The starting design is a 67-residue minibinder whose two helices lie against a helix and adjoining loop of the UPF0178 protein Sbal_1771 from Shewanella baltica.

Target sequence: MSDYKIWVDADACPNPIKEILFRAAERKALPLVLVANQMIRVPPSPYINQIRVGAGFDVADQYIVDHVEPTHLVITADIPLAALIIEKGALALNPRGELYTVDNIKQKLTMRDFMEDLRGSGVHTGGPDSFSQADKQAFANSLDKWLVRV

Starting binder sequence: MSKEEKKKEITKIQDEREIAVKKALFKWYKKHLKGKKGGKEMYILMYKQITKMFKEAKESLLKEVDQ

Predicted complex (target, then binder):
Amino acid sequence: MSDYKIWVDADACPNPIKEILFRAAERKALPLVLVANQMIRVPPSPYINQIRVGAGFDVADQYIVDHVEPTHLVITADIPLAALIIEKGALALNPRGELYTVDNIKQKLTMRDFMEDLRGSGVHTGGPDSFSQADKQAFANSLDKWLVRV
Amino acid sequence: MSKEEKKKEITKIQDEREIAVKKALFKWYKKHLKGKKGGKEMYILMYKQITKMFKEAKESLLKEVDQ
Repeated sequence: MSDYKIWVDADACPNPIKEILFRAAERKALPLVLVANQMIRVPPSPYINQIRVGAGFDVADQYIVDHVEPTHLVITADIPLAALIIEKGALALNPRGELYTVDNIKQKLTMRDFMEDLRGSGVHTGGPDSFSQADKQAFANSLDKWLVRV
Repeated sequence: MSKEEKKKEITKIQDEREIAVKKALFKWYKKHLKGKKGGKEMYILMYKQITKMFKEAKESLLKEVDQ
């Protein structure tokens, strides 16, 4: 029987998102693993674990990819990491509530490639940088949809 | 500047940026996607996503003025 688990690329994960995940882990008795190169405060829980990895390029990403299984969910804003997770048959959820799947990851990578080229040309797209209450609600909604399967 | 004048300026700037980004997308499509399997379909999806991104950015900025 495959077990459900959430992995968090925690170095860039907003604190409000971590709090949502902590509550979900307790409510669902669901393993939650935060991976980072720096210490993170986590509540005492048999479900919530932290793995501190060494400093270095992509060390946390590699750890998650090496251990992820198809029933797992990975919380990350990093589209290249999300693509690797999808290749392993799992799912990835952006902290702003966007779910990455086999059906949409190619589009997301292609858009990222275009936007990288566009940034190099000096064209600015605008829009808010800050993490908002709307982002938090979108994440909670997307997480709740995934949690139905747990 | 009044709230209405600020809103008009925001709309003008965002609309101009959207046009510039869409022109850049067409050039990028010709260079990277044209002639490839599924390339035209991908271009259409990206075009629609950019339209949505600017609509949402404009809505967010206009809300900021009302606060």

All structures and binding outcomes here are computed predictions, not measurements.

The binder's first helix gathers Val21, Ala24, Leu25 and Trp28 around target Phe114, which Met46 and Ile50 also meet from the second helix. Binder Met42 and Gln49 reach target Gln107, Met53 rests on target Met115, and Arg17 touches His124 in the target loop. Each candidate is made from the best design so far, the incumbent, and compared with it.

The first candidate, S60Q, alters a second-helix serine with no lasting target contact. The edit is predicted to be tolerated, without benefit. Glutamine finds no partner either, and the starting design remains the incumbent.

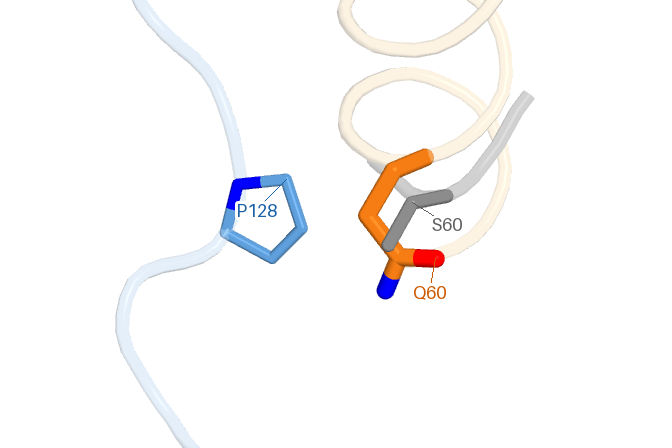
S60Q is shown near target Pro128, with the old side chain in gray, the new in orange and the target in blue. In every panel, a dashed line is a polar contact in that particular model; the text counts only contacts that most of the models share.

S2T/L45E changes a loop serine outside the interface and a leucine that grazes target Gln107. The pair is predicted to be neutral and is not kept. Both replacements behave much like their predecessors.

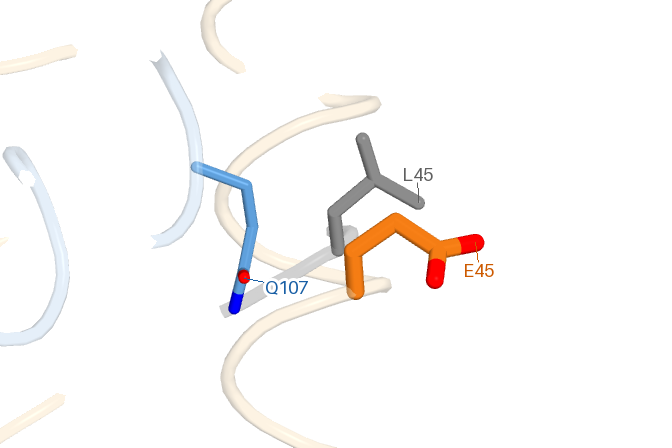
L45E is shown beside target Gln107.

W28F/Q49E replaces a tryptophan that covers target Thr110, Asp113 and Phe114 and hydrogen-bonds to Asp117, along with a glutamine that bonds to target Gln107 and touches Met111. The edits are predicted to be tolerated, and the incumbent stands. Both hydrogen bonds disappear, but most of the packing survives, which may explain the unchanged outcome.

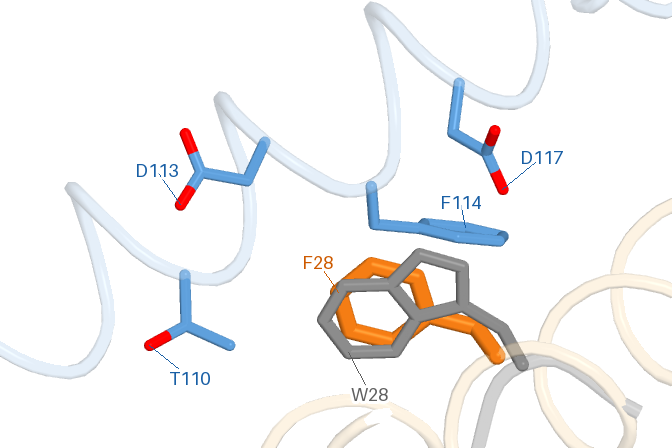
W28F is shown against target Thr110, Asp113, Phe114 and Asp117.

L45E alone revisits the leucine at the edge of target Gln107. It is predicted to be neutral and is set aside. The glutamate rests more fully on Gln107, apparently to little effect.

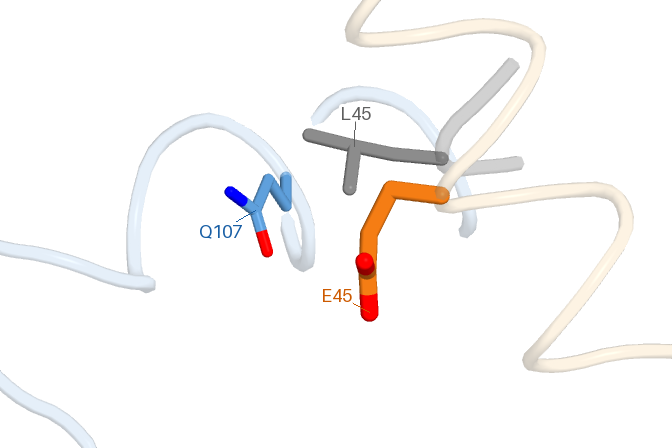
The single edit L45E is shown with target Gln107.

E56D/S60A shortens two second-helix side chains, neither steadily touching the target. The pair is predicted to be tolerated but does not displace the incumbent. The smaller residues also stay clear of the interface.

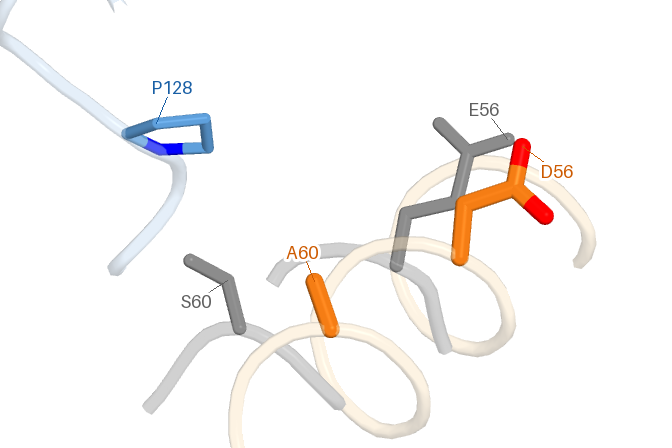
E56D/S60A is shown near target Pro128.

W28I/M46N changes the broadly packed tryptophan and a methionine lying against target Thr110, Met111 and Phe114. It is predicted to be severely damaging, and no reliable bound arrangement emerges. Removing a large ring while introducing a polar amide probably disrupts the hydrophobic core, although neither edit can be blamed alone.

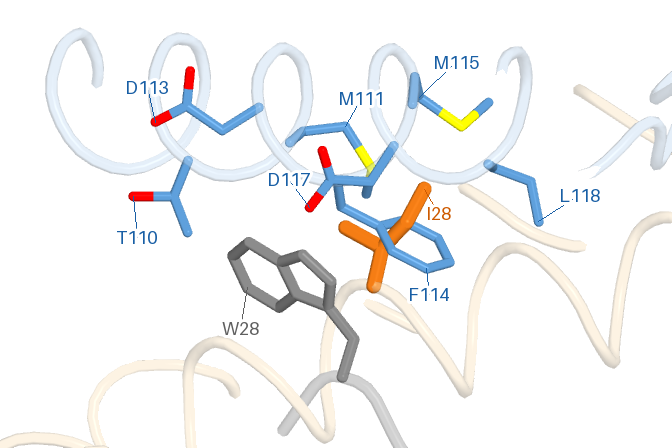
W28I is overlaid on the earlier design's pose, beside target residues including Thr110, Phe114 and Asp117.

L25W/M42A enlarges a leucine touching target Phe114 and trims a methionine spanning target Lys106, Gln107 and Thr110. This too is predicted to be severely damaging, leaving the binder's placement uncertain. Crowding by tryptophan, loss of the methionine's packing, or both could be responsible.

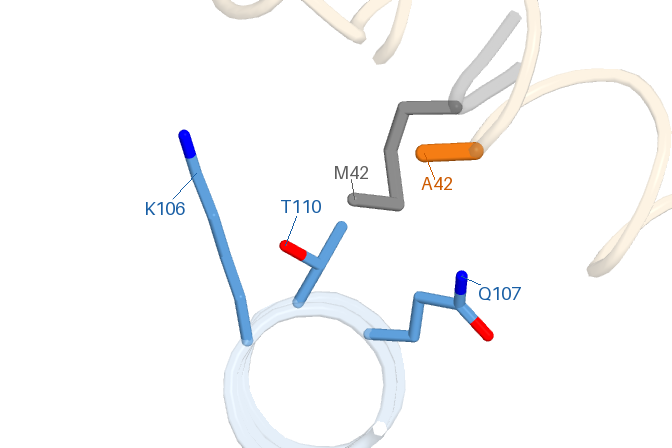
M42A is shown with target Lys106, Gln107 and Thr110.

Q49E alone puts a charge where glutamine meets target Gln107 and Met111. It is predicted to be advantageous and becomes the incumbent. Glutamate keeps both contacts and adds a salt bridge to target Lys108, which seemingly outweighs repulsion from nearby target Glu98. That bridge is absent in W28F/Q49E, suggesting that the benefit depends on the surrounding interface.

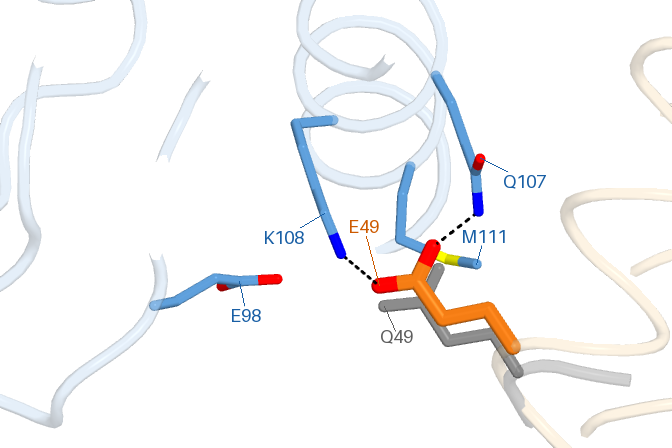
Q49E is shown among target Glu98, Gln107, Lys108 and Met111.

M46I substitutes a branched side chain for the methionine on target Thr110, Met111 and Phe114. It is predicted to be tolerated, with no gain, and is not adopted. Isoleucine misses Phe114, and binder Met53 loses target Met115, but the remaining nonpolar packing appears sufficient.

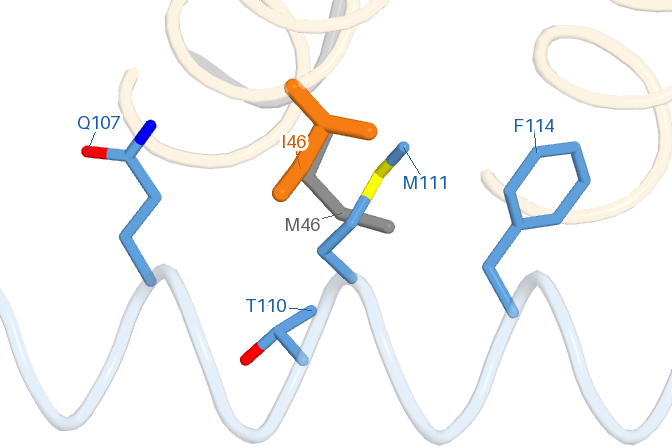
M46I is shown with target Gln107, Thr110, Met111 and Phe114.

A57R/S60R replaces two small second-helix residues that lack stable target contacts. The pair is predicted to be advantageous and joins Q49E in the incumbent. Both arginines form salt bridges with target Asp129, and Arg57 hydrogen-bonds to the target backbone at Thr125 and Gly127, while binder Met53 leaves target Met115. Length and positive charge plausibly supply what glutamine and alanine at position 60 lack, though the arginines' contributions cannot be separated.

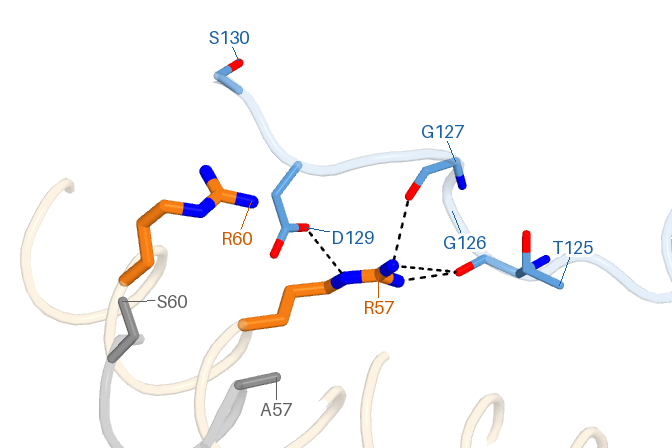
A57R/S60R is shown along target Thr125, Gly126, Gly127, Asp129 and Ser130.

V21A shrinks a first-helix valine nestled against target Phe114 and Leu118. It is predicted to be damaging. Alanine only brushes target Phe114 and Thr125, and binder Ile50 loses target Met111. The core is probably left underfilled, despite a new contact between binder Arg17 and target Thr125.

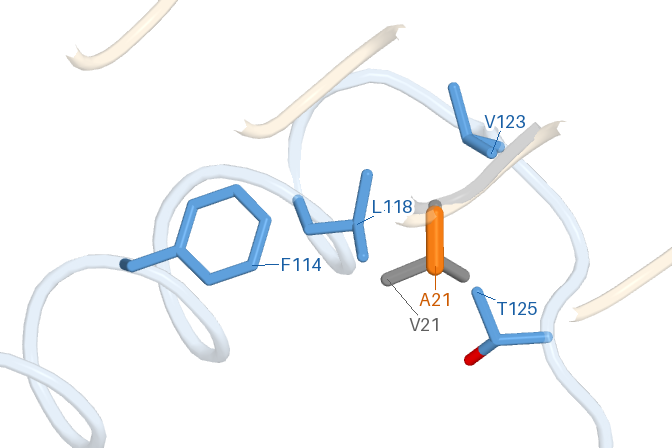
V21A is shown with target Phe114, Leu118, Val123 and Thr125.

L25Y/M46Q changes the leucine and methionine that both touch target Phe114. The combination is predicted to be severely damaging, and the binder cannot be placed with confidence. It echoes earlier pairs with extra bulk at position 25 or polarity at 46, again without isolating either cause.

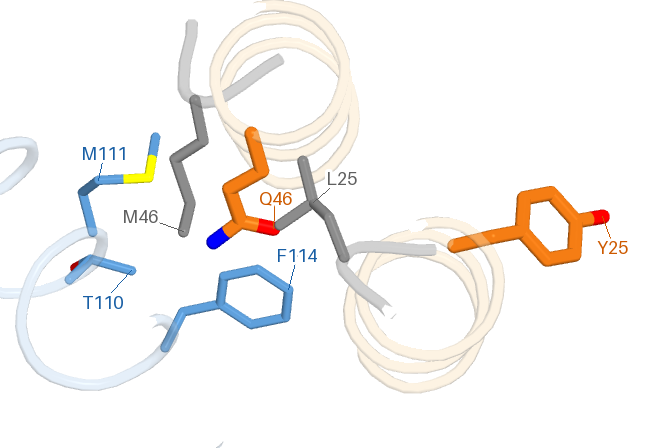
L25Y/M46Q is shown around target Thr110, Met111 and Phe114.

R17Y/F54Y edits one residue on each helix. In the incumbent, the arginine only skims target His124, Thr125 and Gly126, and the phenylalanine just reaches Thr125. The pair is predicted to be advantageous and is carried forward. Binder Tyr17 lies against that stretch of loop, Tyr54 hydrogen-bonds to the backbone of target Thr125, and binder Val21 gains contact with the same threonine, although Arg57 loses its bond to target Gly127. A flat ring and an added hydroxyl may together fit the loop more closely.

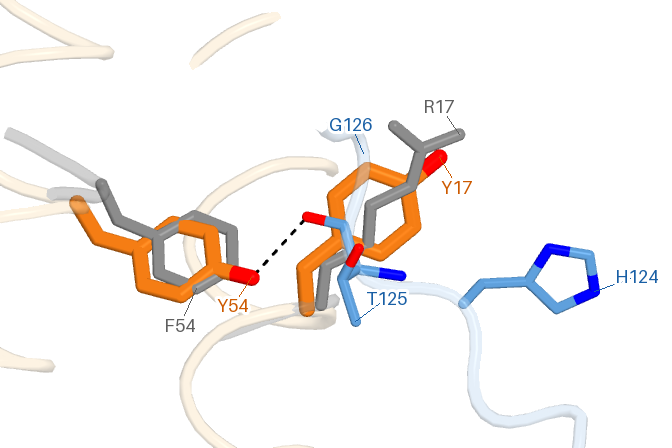
R17Y/F54Y is shown beside target His124, Thr125 and Gly126.

W28Y exchanges the tryptophan spanning target Thr110, Asp113, Phe114 and Asp117 for another aromatic residue. It is predicted to be damaging. Tyrosine loses both aspartates, including the hydrogen bond to Asp117. Phenylalanine also lacks that bond yet is tolerated alongside Q49E, so the glutamate may mask a cost in that earlier pair.

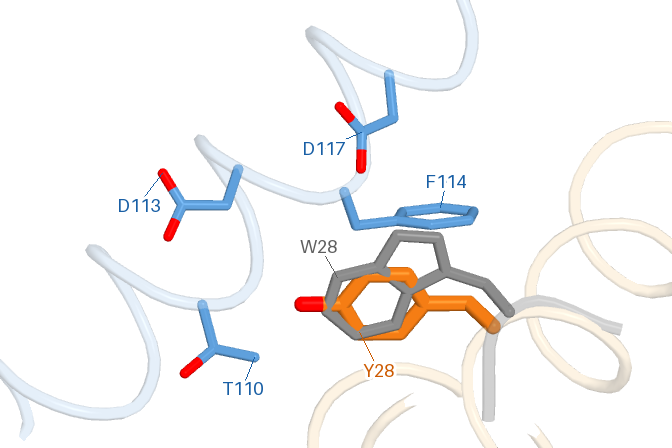
W28Y is shown against target Thr110, Asp113, Phe114 and Asp117.

F26Y/K52Q alters a position on each helix with no persistent target contact. It is predicted to be neutral, and the incumbent is retained. Neither new residue engages the target, and binder Arg57 regains its bond to target Gly127 without evident benefit.

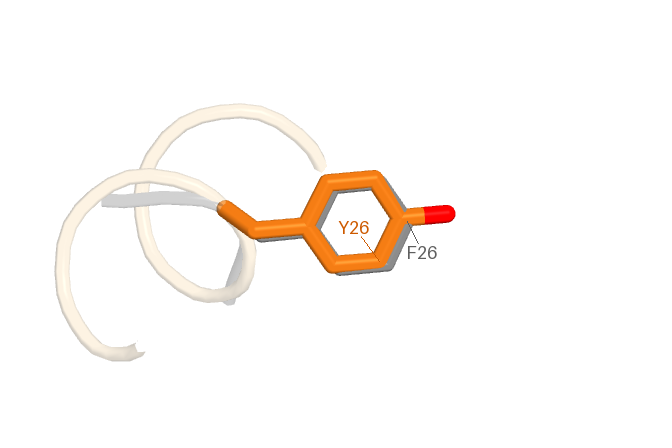
F26Y is shown with no target residue close enough to draw.

A20S/E49K changes an alanine grazing target Val123 and the glutamate that engages target Gln107, Lys108 and Met111. It is predicted to be damaging. Serine sits much as alanine does, whereas lysine pairs with target Glu98, loses the Gln107 bond and faces the like charge of Lys108. Packing by binder Leu45, Ile50 and Arg60 also lapses. Charge reversal seems the likelier cause, though it is not tested alone.

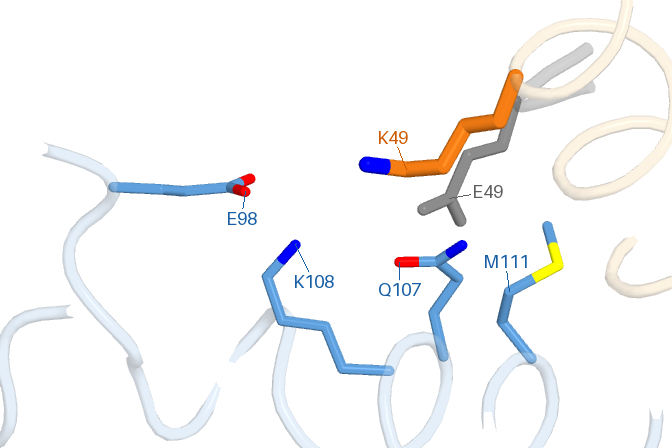
E49K is shown among target Glu98, Gln107, Lys108 and Met111.

Y17N/L25V reduces the tyrosine lying along target His124 to Gly126 and the leucine on target Phe114. The pair is predicted to be damaging. Valine still meets Phe114, but asparagine retains only target Thr125. Lost coverage of the loop is a plausible reason, although the valine may contribute.

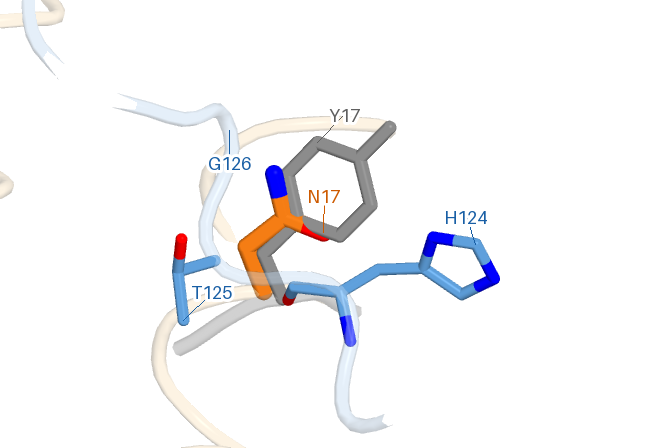
Y17N is shown beside target His124, Thr125 and Gly126.

The best design overall carries R17Y/Q49E/F54Y/A57R/S60R. It is predicted to be far better than the start, with a confidently modelled interface.

Final binder sequence: MSKEEKKKEITKIQDEYEIAVKKALFKWYKKHLKGKKGGKEMYILMYKEITKMYKERKERLLKEVDQ

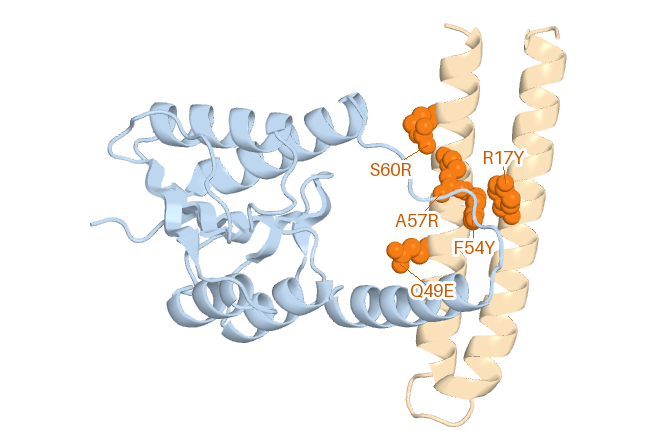
The final complex is shown with the target in pale blue, the binder in pale orange and side chains that differ from the start as orange spheres.

Against this target, the predictions favor a hydrophobic core around target Phe114, built from binder Val21, Ala24, Leu25, Trp28 and Met46 and flanked by Met42 and Ile50. Position 28 does best with tryptophan, while position 46 also accepts isoleucine. Around the core, they favor glutamate at binder position 49 facing target Lys108, tyrosines at 17 and 54 against the target loop, and arginines at 57 and 60 reaching target Asp129, with the tyrosines and arginines supported only as pairs. They argue against alanine at 21 and tyrosine at 28. On the less direct evidence of combined edits, they also discourage bulky aromatics at 25, polar amides at 46, positive charge at 49, and small side chains at 17, 28 or 42.